# Shaping a nanobody interface against the spore protease YyaC

The target is YyaC, a spore protease from Bacillota, and the sequence used here may represent one domain of it. The binding site spans helical surfaces near either end of the sequence, together with their adjoining loops.

Target sequence: MFFDTDVVGRTYFGDPLSSAHLGVTLASLPLKPHIDIVCVGTDRSTGDSLGPFIGSALVKRQKDGLLPPNVTVHGTIHEPVHALNLEKTVERINSENRESTIIAIDACLGRVKSIGYISVKRGPLHPGTGVSKQLPTVGHYHIIGVVNVAGFMEHVVLQNTRLSLVIQMADVITEALTMCLGNHLSEAEVAPGSYQNV

Starting nanobody: QVQLQESGGGLVQPGGSLRLSCAASGLIANFKFKSWYRQAPGKERELVATTFSGRGTAQYADSVKGRFTISRDNAKNTVSLQMNSLKPEDTAVYYCNLAGGVTVTGPAYWGQGTQVTVSS

Predicted complex (target, then binder):
Amino acid sequence: MFFDTDVVGRTYFGDPLSSAHLGVTLASLPLKPHIDIVCVGTDRSTGDSLGPFIGSALVKRQKDGLLPPNVTVHGTIHEPVHALNLEKTVERINSENRESTIIAIDACLGRVKSIGYISVKRGPLHPGTGVSKQLPTVGHYHIIGVVNVAGFMEHVVLQNTRLSLVIQMADVITEALTMCLGNHLSEAEVAPGSYQNV
Amino acid sequence: QVQLQESGGGLVQPGGSLRLSCAASGLIANFKFKSWYRQAPGKERELVATTFSGRGTAQYADSVKGRFTISRDNAKNTVSLQMNSLKPEDTAVYYCNLAGGVTVTGPAYWGQGTQVTVSS
């Protein structure tokens, strides 16, 4: 296999360390103070729903106080980010005139051996890799999950992708992002001998 | 810039124990992730154990679960790895890692590593 130099980290969703490994990987990136998470996909097939599941879960976690307000989530089951609105979504993020890191998330199709693997990569997502649709590029970093085999009749493959796989991969990615982006300083603020108690 | 220094490596017989320690020049409590990685000759670096400050529990690779224990001491500013029931396949360079710092713009920090050799 051709090694992709843009890969920062990779894990299998079934690995007991999967979320922790992705969390460490994401936390190692030079992220800016504002984070825009762009979850690409639709609920029209299980294979395209990875992004929307993650987005919906992250919005819920933010409502529950697990993610700070400097994280903005784009793309949910109810309000998906897809081909028709991706460009407007990116334009809206850019109009905020703030320094933000955009992390794009999408599913793809790949080799049988790659099914269930999740990669964090540098550079923009090229949506449609492993699917037939052409989309504008998005993000400074991206997370890609291989949900099924690439090749013949990819529309049928996406429709027949096991929902249980997509949900489990979404759970891993959601947890990793929550660990990476969630409120950090509670331990440091309460620990004896923290930097504030000179 | 945080500097990390591992210690406690060495040569040990199968079934033996070692305790690795990682000293940091910056406060470890300011990092969400405190981790140990290892790299055996000819293999890729792998995550062995990690602890996450927000959740409290440690997580381990299947190959070391039940034998290795990661711990942190915020007062002494150290991260440790207790390694029991060591096997030849545990032979590797072990690296301390801190990630998820106070500023989200900060990189992960790595130590230079300490050699662990398990041989009869």

Residues are numbered sequentially along each chain, not by an antibody scheme. All structures are predicted, and every binding outcome is computed from them rather than measured.

At the start, binder F33 lies across a largely nonpolar patch formed by target G23, V24, A27 and M179. Binder K32 hydrogen-bonds to the nearby target backbone, while binder K34 and R72 form salt bridges with target E187. Each step makes one replacement in the best design so far.

## 1. A99P

Binder A99, in CDR3, rests against target A27. With proline swapped in, the nanobody is predicted to bind far more weakly, so alanine stays. No reliable pose emerges, but the proline ring may distort the backbone at the base of the loop.

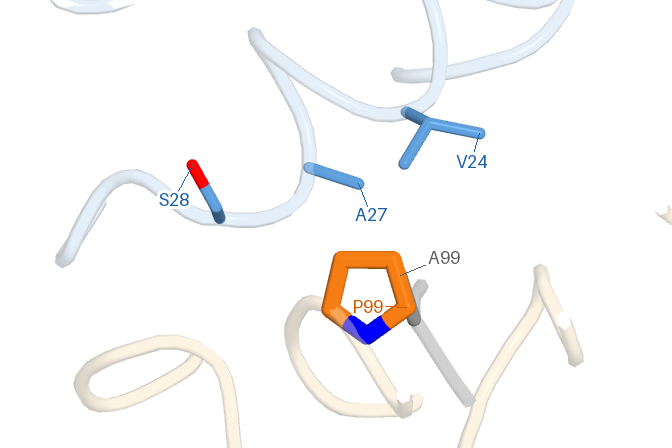
A99P near target V24, A27 and S28, with the old side chain gray, the new one orange and target residues blue. Each close-up shows one of several predicted models, with close polar atoms joined by dashes; the description keeps to bonds found in a majority of the models.

## 2. S35F

Binder S35, in CDR1, only grazes target V24. The S35F variant is a far weaker predicted binder than the best design so far and is discarded. Its placement is uncertain; a phenyl ring plausibly needs more room than this position offers.

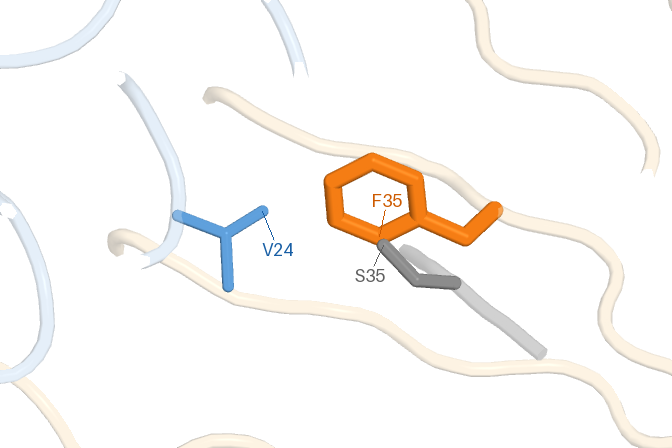
S35F beside target V24.

## 3. F33N

Asparagine replaces the CDR1 ring that covers target G23, V24, A27 and M179. The prediction is a large regression, and F33 is retained. There is no dependable pose to inspect, but a short polar amide is probably a poor match for this nonpolar patch.

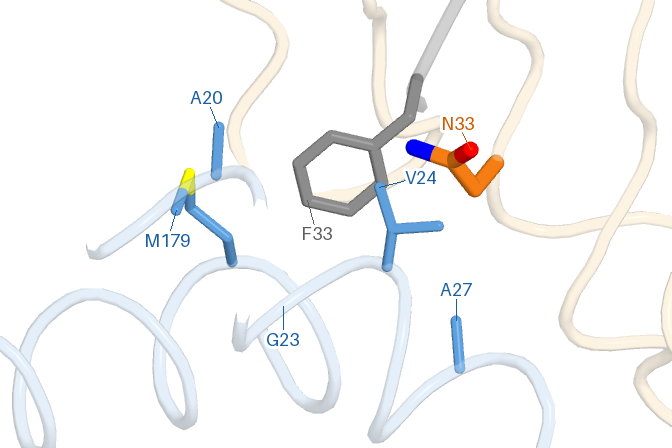
F33N with target A20, G23, V24, A27 and M179.

## 4. G100Y

Binder G100, in CDR3, lightly touches target A27. Its replacement by tyrosine is classed as strongly affinity-reducing in the prediction and is dropped. The complex cannot be modelled with confidence. Either crowding or the loss of a backbone shape that favors glycine could be responsible.

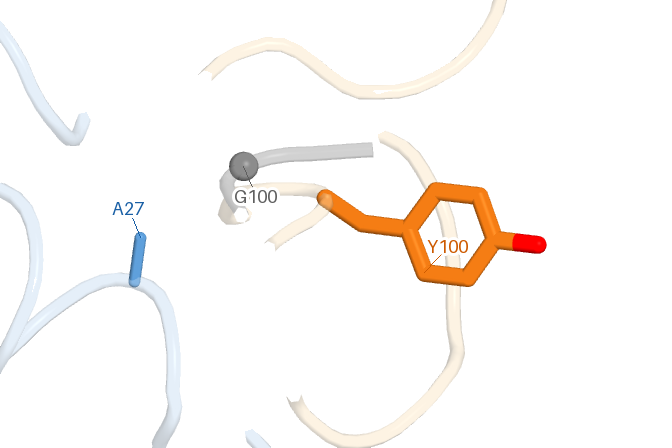
G100Y beside target A27.

## 5. R55G

Binder R55, in CDR2, forms a salt bridge with target E175. Swapping in glycine leaves predicted binding about the same, and arginine stays. Position 55 loses steady contact, and binder T105 loses its backbone hydrogen bond to target L31. Binder Q59 now meets target A20, while binder D62 approaches the like-charged target D15. The salt bridge appears dispensable.

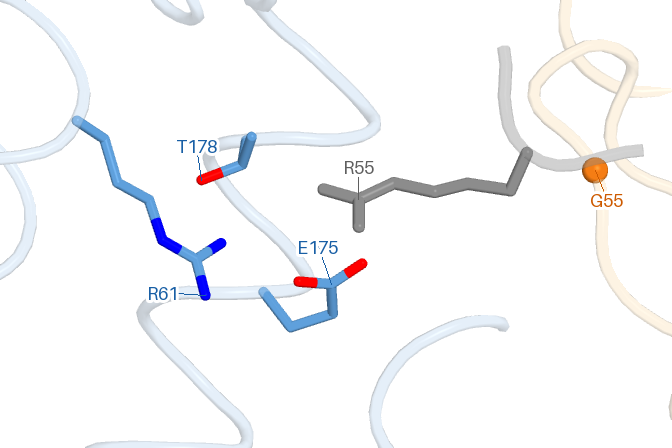
R55G with target R61, E175 and T178.

## 6. A99Y

Tyrosine replaces the binder alanine whose methyl group meets target A27. This variant is predicted to bind far more weakly than the best design so far, still the starting sequence, and yields no trustworthy pose. Taken with A99P, this suggests that position 99 needs a small residue with an ordinary backbone.

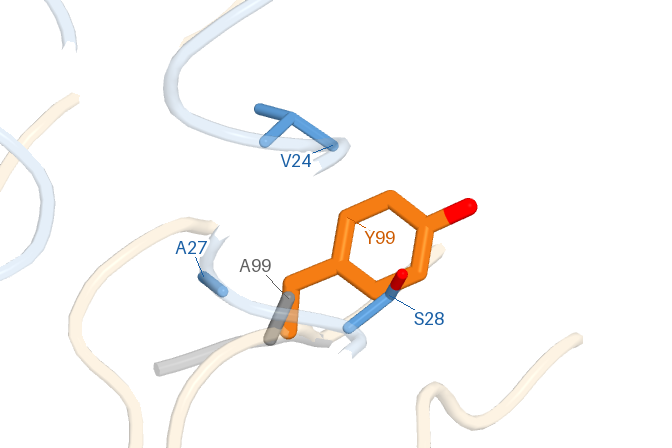
A99Y with target V24, A27 and S28.

## 7. F52H

Binder F52, in CDR2, lies against target M179. Histidine here is a predicted improvement and is carried forward.

H52 keeps the packing and adds a hydrogen bond to the backbone of target M179. Binder R55 also packs against that methionine, and binder G100 gains a backbone hydrogen bond with target A27. The bonds from binder K32 to target M179 and from binder T105 to target L31 disappear. Histidine probably suits the position because its flat ring can both cover a nonpolar side chain and satisfy a polar backbone group.

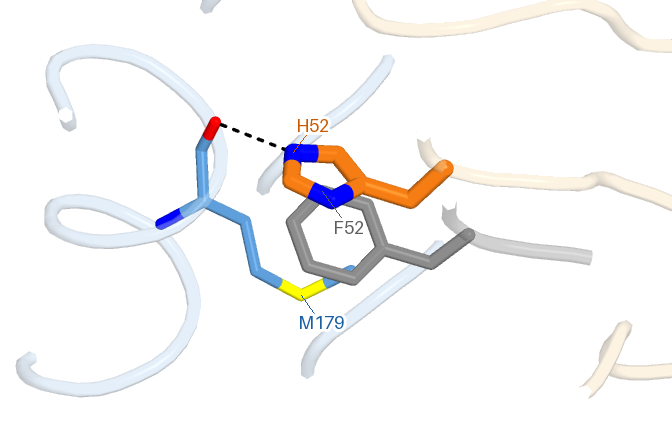
F52H beside target M179.

## 8. V102I

Binder V102, in CDR3, leans on target H184. The slightly larger isoleucine is computed to be affinity-neutral and is not adopted. It meets the same histidine, so the extra carbon seems to add little useful contact.

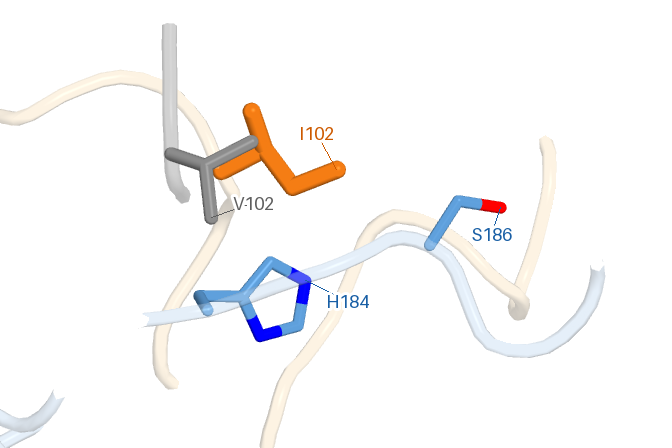
V102I with target H184 and S186.

## 9. P107G

Binder P107, in CDR3, makes only glancing contact with target L29. With glycine in its place, the nanobody ends up a stronger predicted binder, and P107G joins F52H.

G107 forms backbone-to-backbone hydrogen bonds with target A27 and L29. Binder T105 gains packing against target L31, while binder G100 loses its bond to target A27. Unlike proline, glycine has a backbone NH and wide torsional freedom, which likely let the loop settle along the target's main chain.

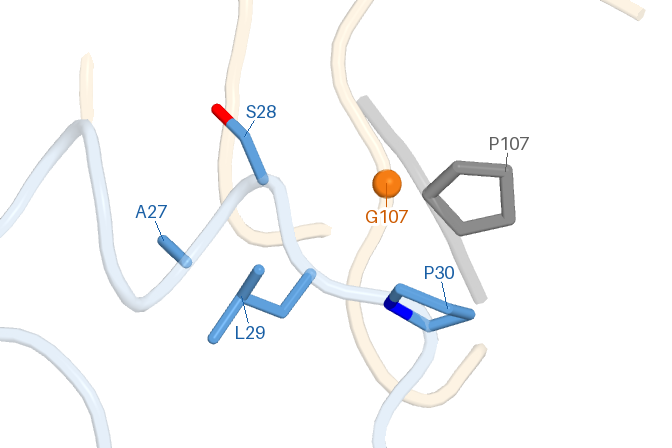
P107G with target A27, S28, L29 and P30.

## 10. F33W

Tryptophan enlarges the binder ring lying on target G23, V24, A27 and M179. The variant is a weaker predicted binder than the best design so far and is set aside.

W33 reaches target A20 but leaves A27, and the pose shifts. Binder S53 loses a hydrogen bond to target H184, and binder R72 loses its packing and salt bridge with target E187. Since asparagine also fares poorly, the patch seems to require both nonpolar character and a size close to phenylalanine's.

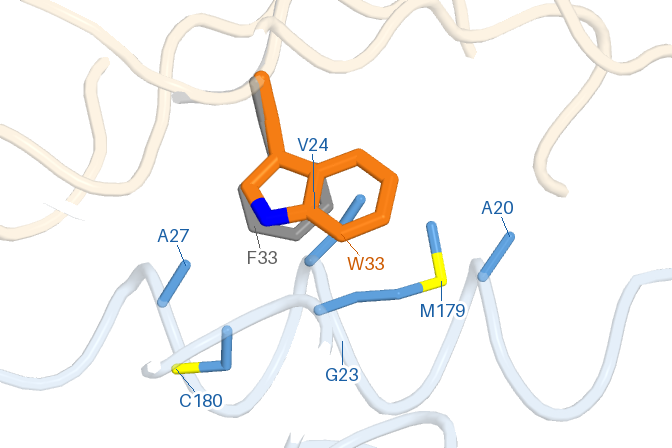
F33W with target A20, G23, V24, A27, M179 and C180.

## 11. A108G

Binder A108, in CDR3, sits against target S28. Glycine brings a predicted improvement and is kept alongside F52H and P107G. G108 only brushes the serine, and packing is lost between binder D62 and target P16 and between binder T105 and target L31. These contacts do not explain the gain, although a freer backbone may help.

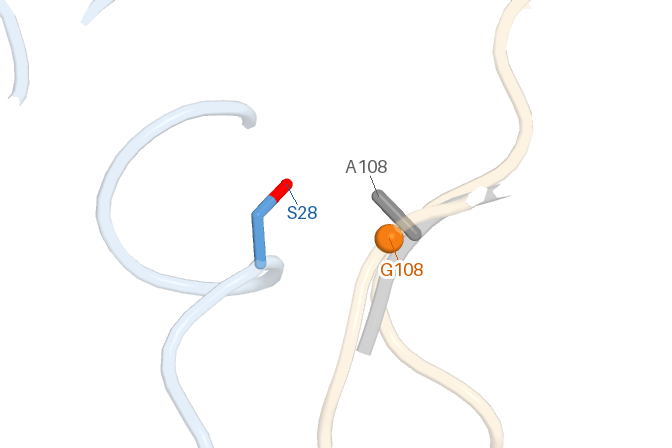
A108G beside target S28.

## 12. V102S

A small polar serine replaces the binder valine that contacts target H184. The replacement is predicted to be affinity-neutral, so valine remains. S102 has no lasting contact, binder H52 now packs against target H184, and binder G107 loses its bond to target L29. As with isoleucine, the side chain at 102 appears to matter little.

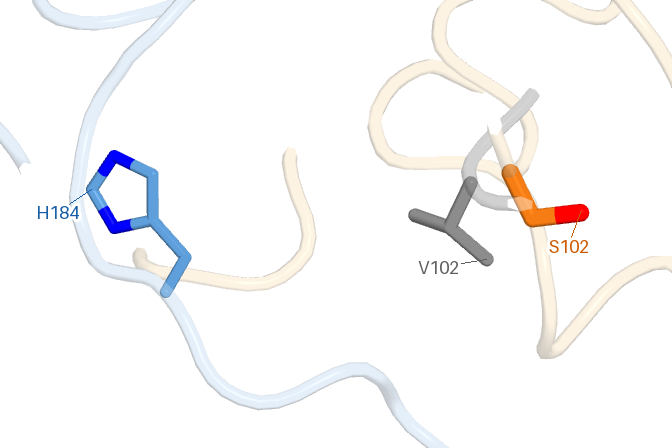
V102S beside target H184.

## 13. K32R

Binder K32, in CDR1, donates hydrogen bonds to the backbone of target C180 and G182. With arginine swapped in, the nanobody is expected to bind much like the best design so far, and lysine stays. R32 keeps those bonds, adds one to the backbone of target M179 and packs against target C180 and L181, while binder G107 loses its bond to target L29. Additional local contacts need not improve the whole interface.

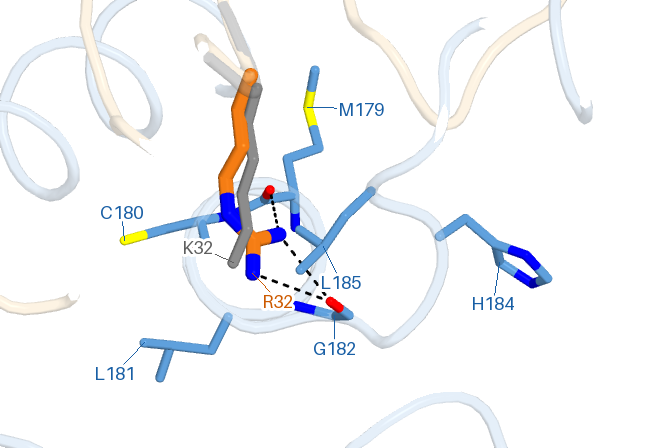
K32R with target M179, C180, L181, G182, H184 and L185.

## 14. G106T

Binder G106, in CDR3, skims target A27, L29 and L31. The threonine variant is essentially no different in predicted binding and is not kept. T106 finds no steady partner, binder R72 loses packing against target E187, and the bond from binder G107 to target L29 lapses. The added side chain may point away from the interface.

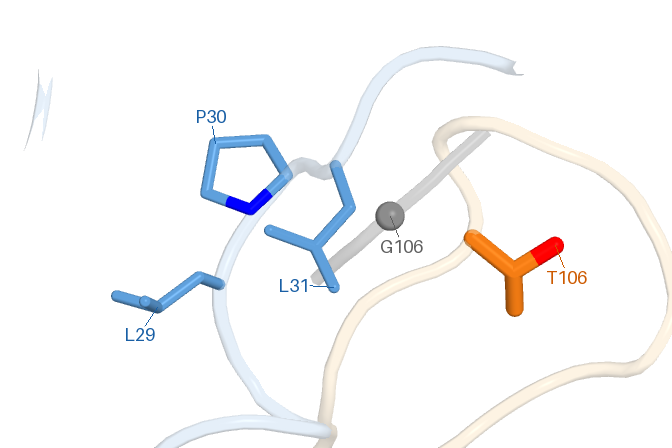
G106T with target L29, P30 and L31.

## 15. G108P

Proline replaces the binder glycine that just reaches target S28. The computed result is a large regression, and glycine is retained.

P108 packs against the serine, but the pose shifts. Framework Y37 of the binder loses its hydrogen bond to target H21 and its packing against target H21 and V24. The predicted order at 108, glycine ahead of alanine and proline far behind glycine, suggests that backbone freedom matters more than local packing.

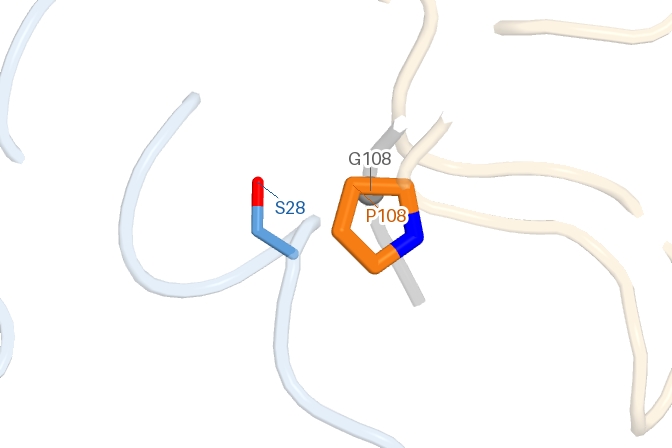
G108P beside target S28.

## 16. R55H

Binder R55 now both pairs with target E175 and rests on target M179. Histidine is classed as affinity-neutral in the prediction, so arginine remains. H55 holds neither contact, which agrees with R55G in suggesting that these interactions contribute little overall.

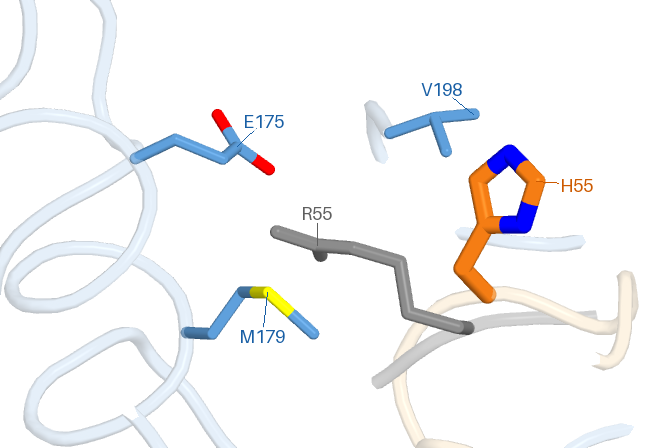
R55H with target E175, M179 and V198.

## 17. G56R

Binder G56, in CDR2, has no consistent contact with the target. Swapping in arginine leaves modelled binding about where it is, and glycine stays. R56 grazes target N197, and binder T105 regains packing against target L31. The long side chain probably remains mostly in solvent.

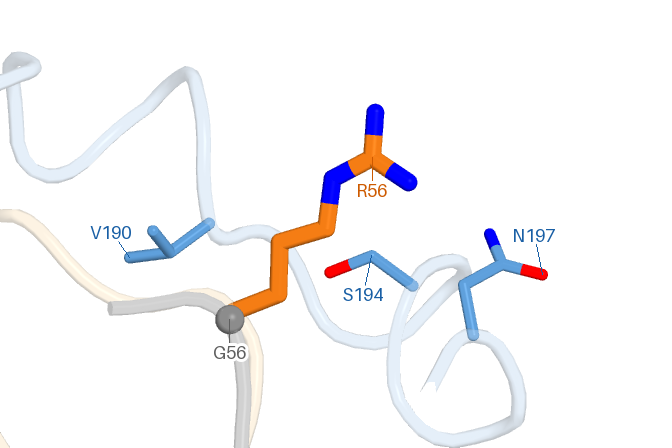
G56R with target V190, S194 and N197.

## 18. G106P

Proline replaces the binder glycine lightly touching target A27, L29 and L31. This variant roughly matches the best design so far in predicted binding and is not adopted. P106 makes no steady contact, and binder G107 again loses its bond to target L29. Tolerance of both threonine and proline suggests that position 106 is loosely constrained.

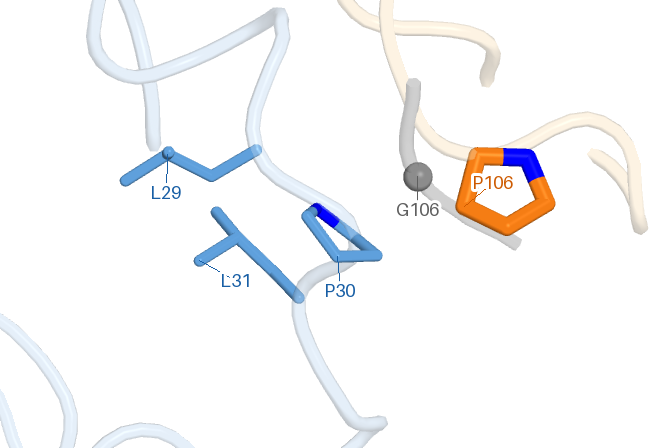
G106P with target L29, P30 and L31.

## What the target asks of a binder

The best design overall is F52H+P107G+A108G. It is predicted to bind far better than the starting nanobody, and its interface is modelled with confidence.

Final sequence: QVQLQESGGGLVQPGGSLRLSCAASGLIANFKFKSWYRQAPGKERELVATTHSGRGTAQYADSVKGRFTISRDNAKNTVSLQMNSLKPEDTAVYYCNLAGGVTVTGGGYWGQGTQVTVSS

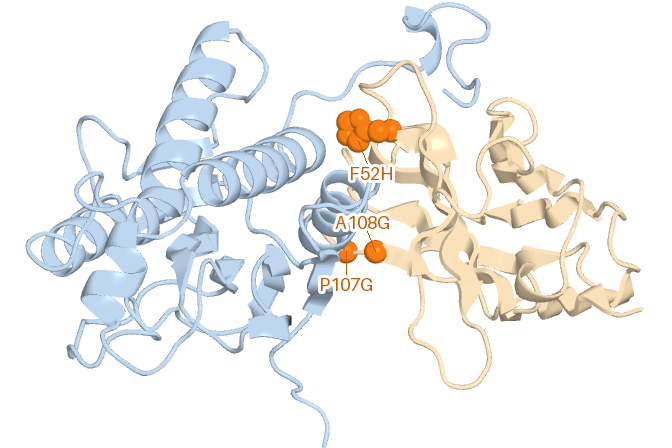
The final complex, with the target pale blue, the binder pale orange and side chains that differ from the start as orange spheres.

The predictions favor a closely fitted nonpolar core, with phenylalanine at binder position 33 over target G23, V24, A27 and M179, and small residues at binder positions 35, 99 and 100. At 52 they favor histidine, which both packs against target M179 and hydrogen-bonds to its backbone. They also favor glycine at 107 and 108, probably for flexibility, since the bond from binder G107 to target L29 can be lost without evident cost.

Around this core, binder Y37 and L47 pack around target H21, binder S53 bonds to target H184, and binder K34, R72 and N74 engage target E187; none of these positions is tested by replacement. Lysine and arginine serve about equally at binder position 32, while 55, 56, 102 and 106 tolerate the replacements tried without benefit. The predictions argue against bulky aromatics at 35, 99 or 100, proline at 99 or 108, and either a small polar residue or a larger ring at 33.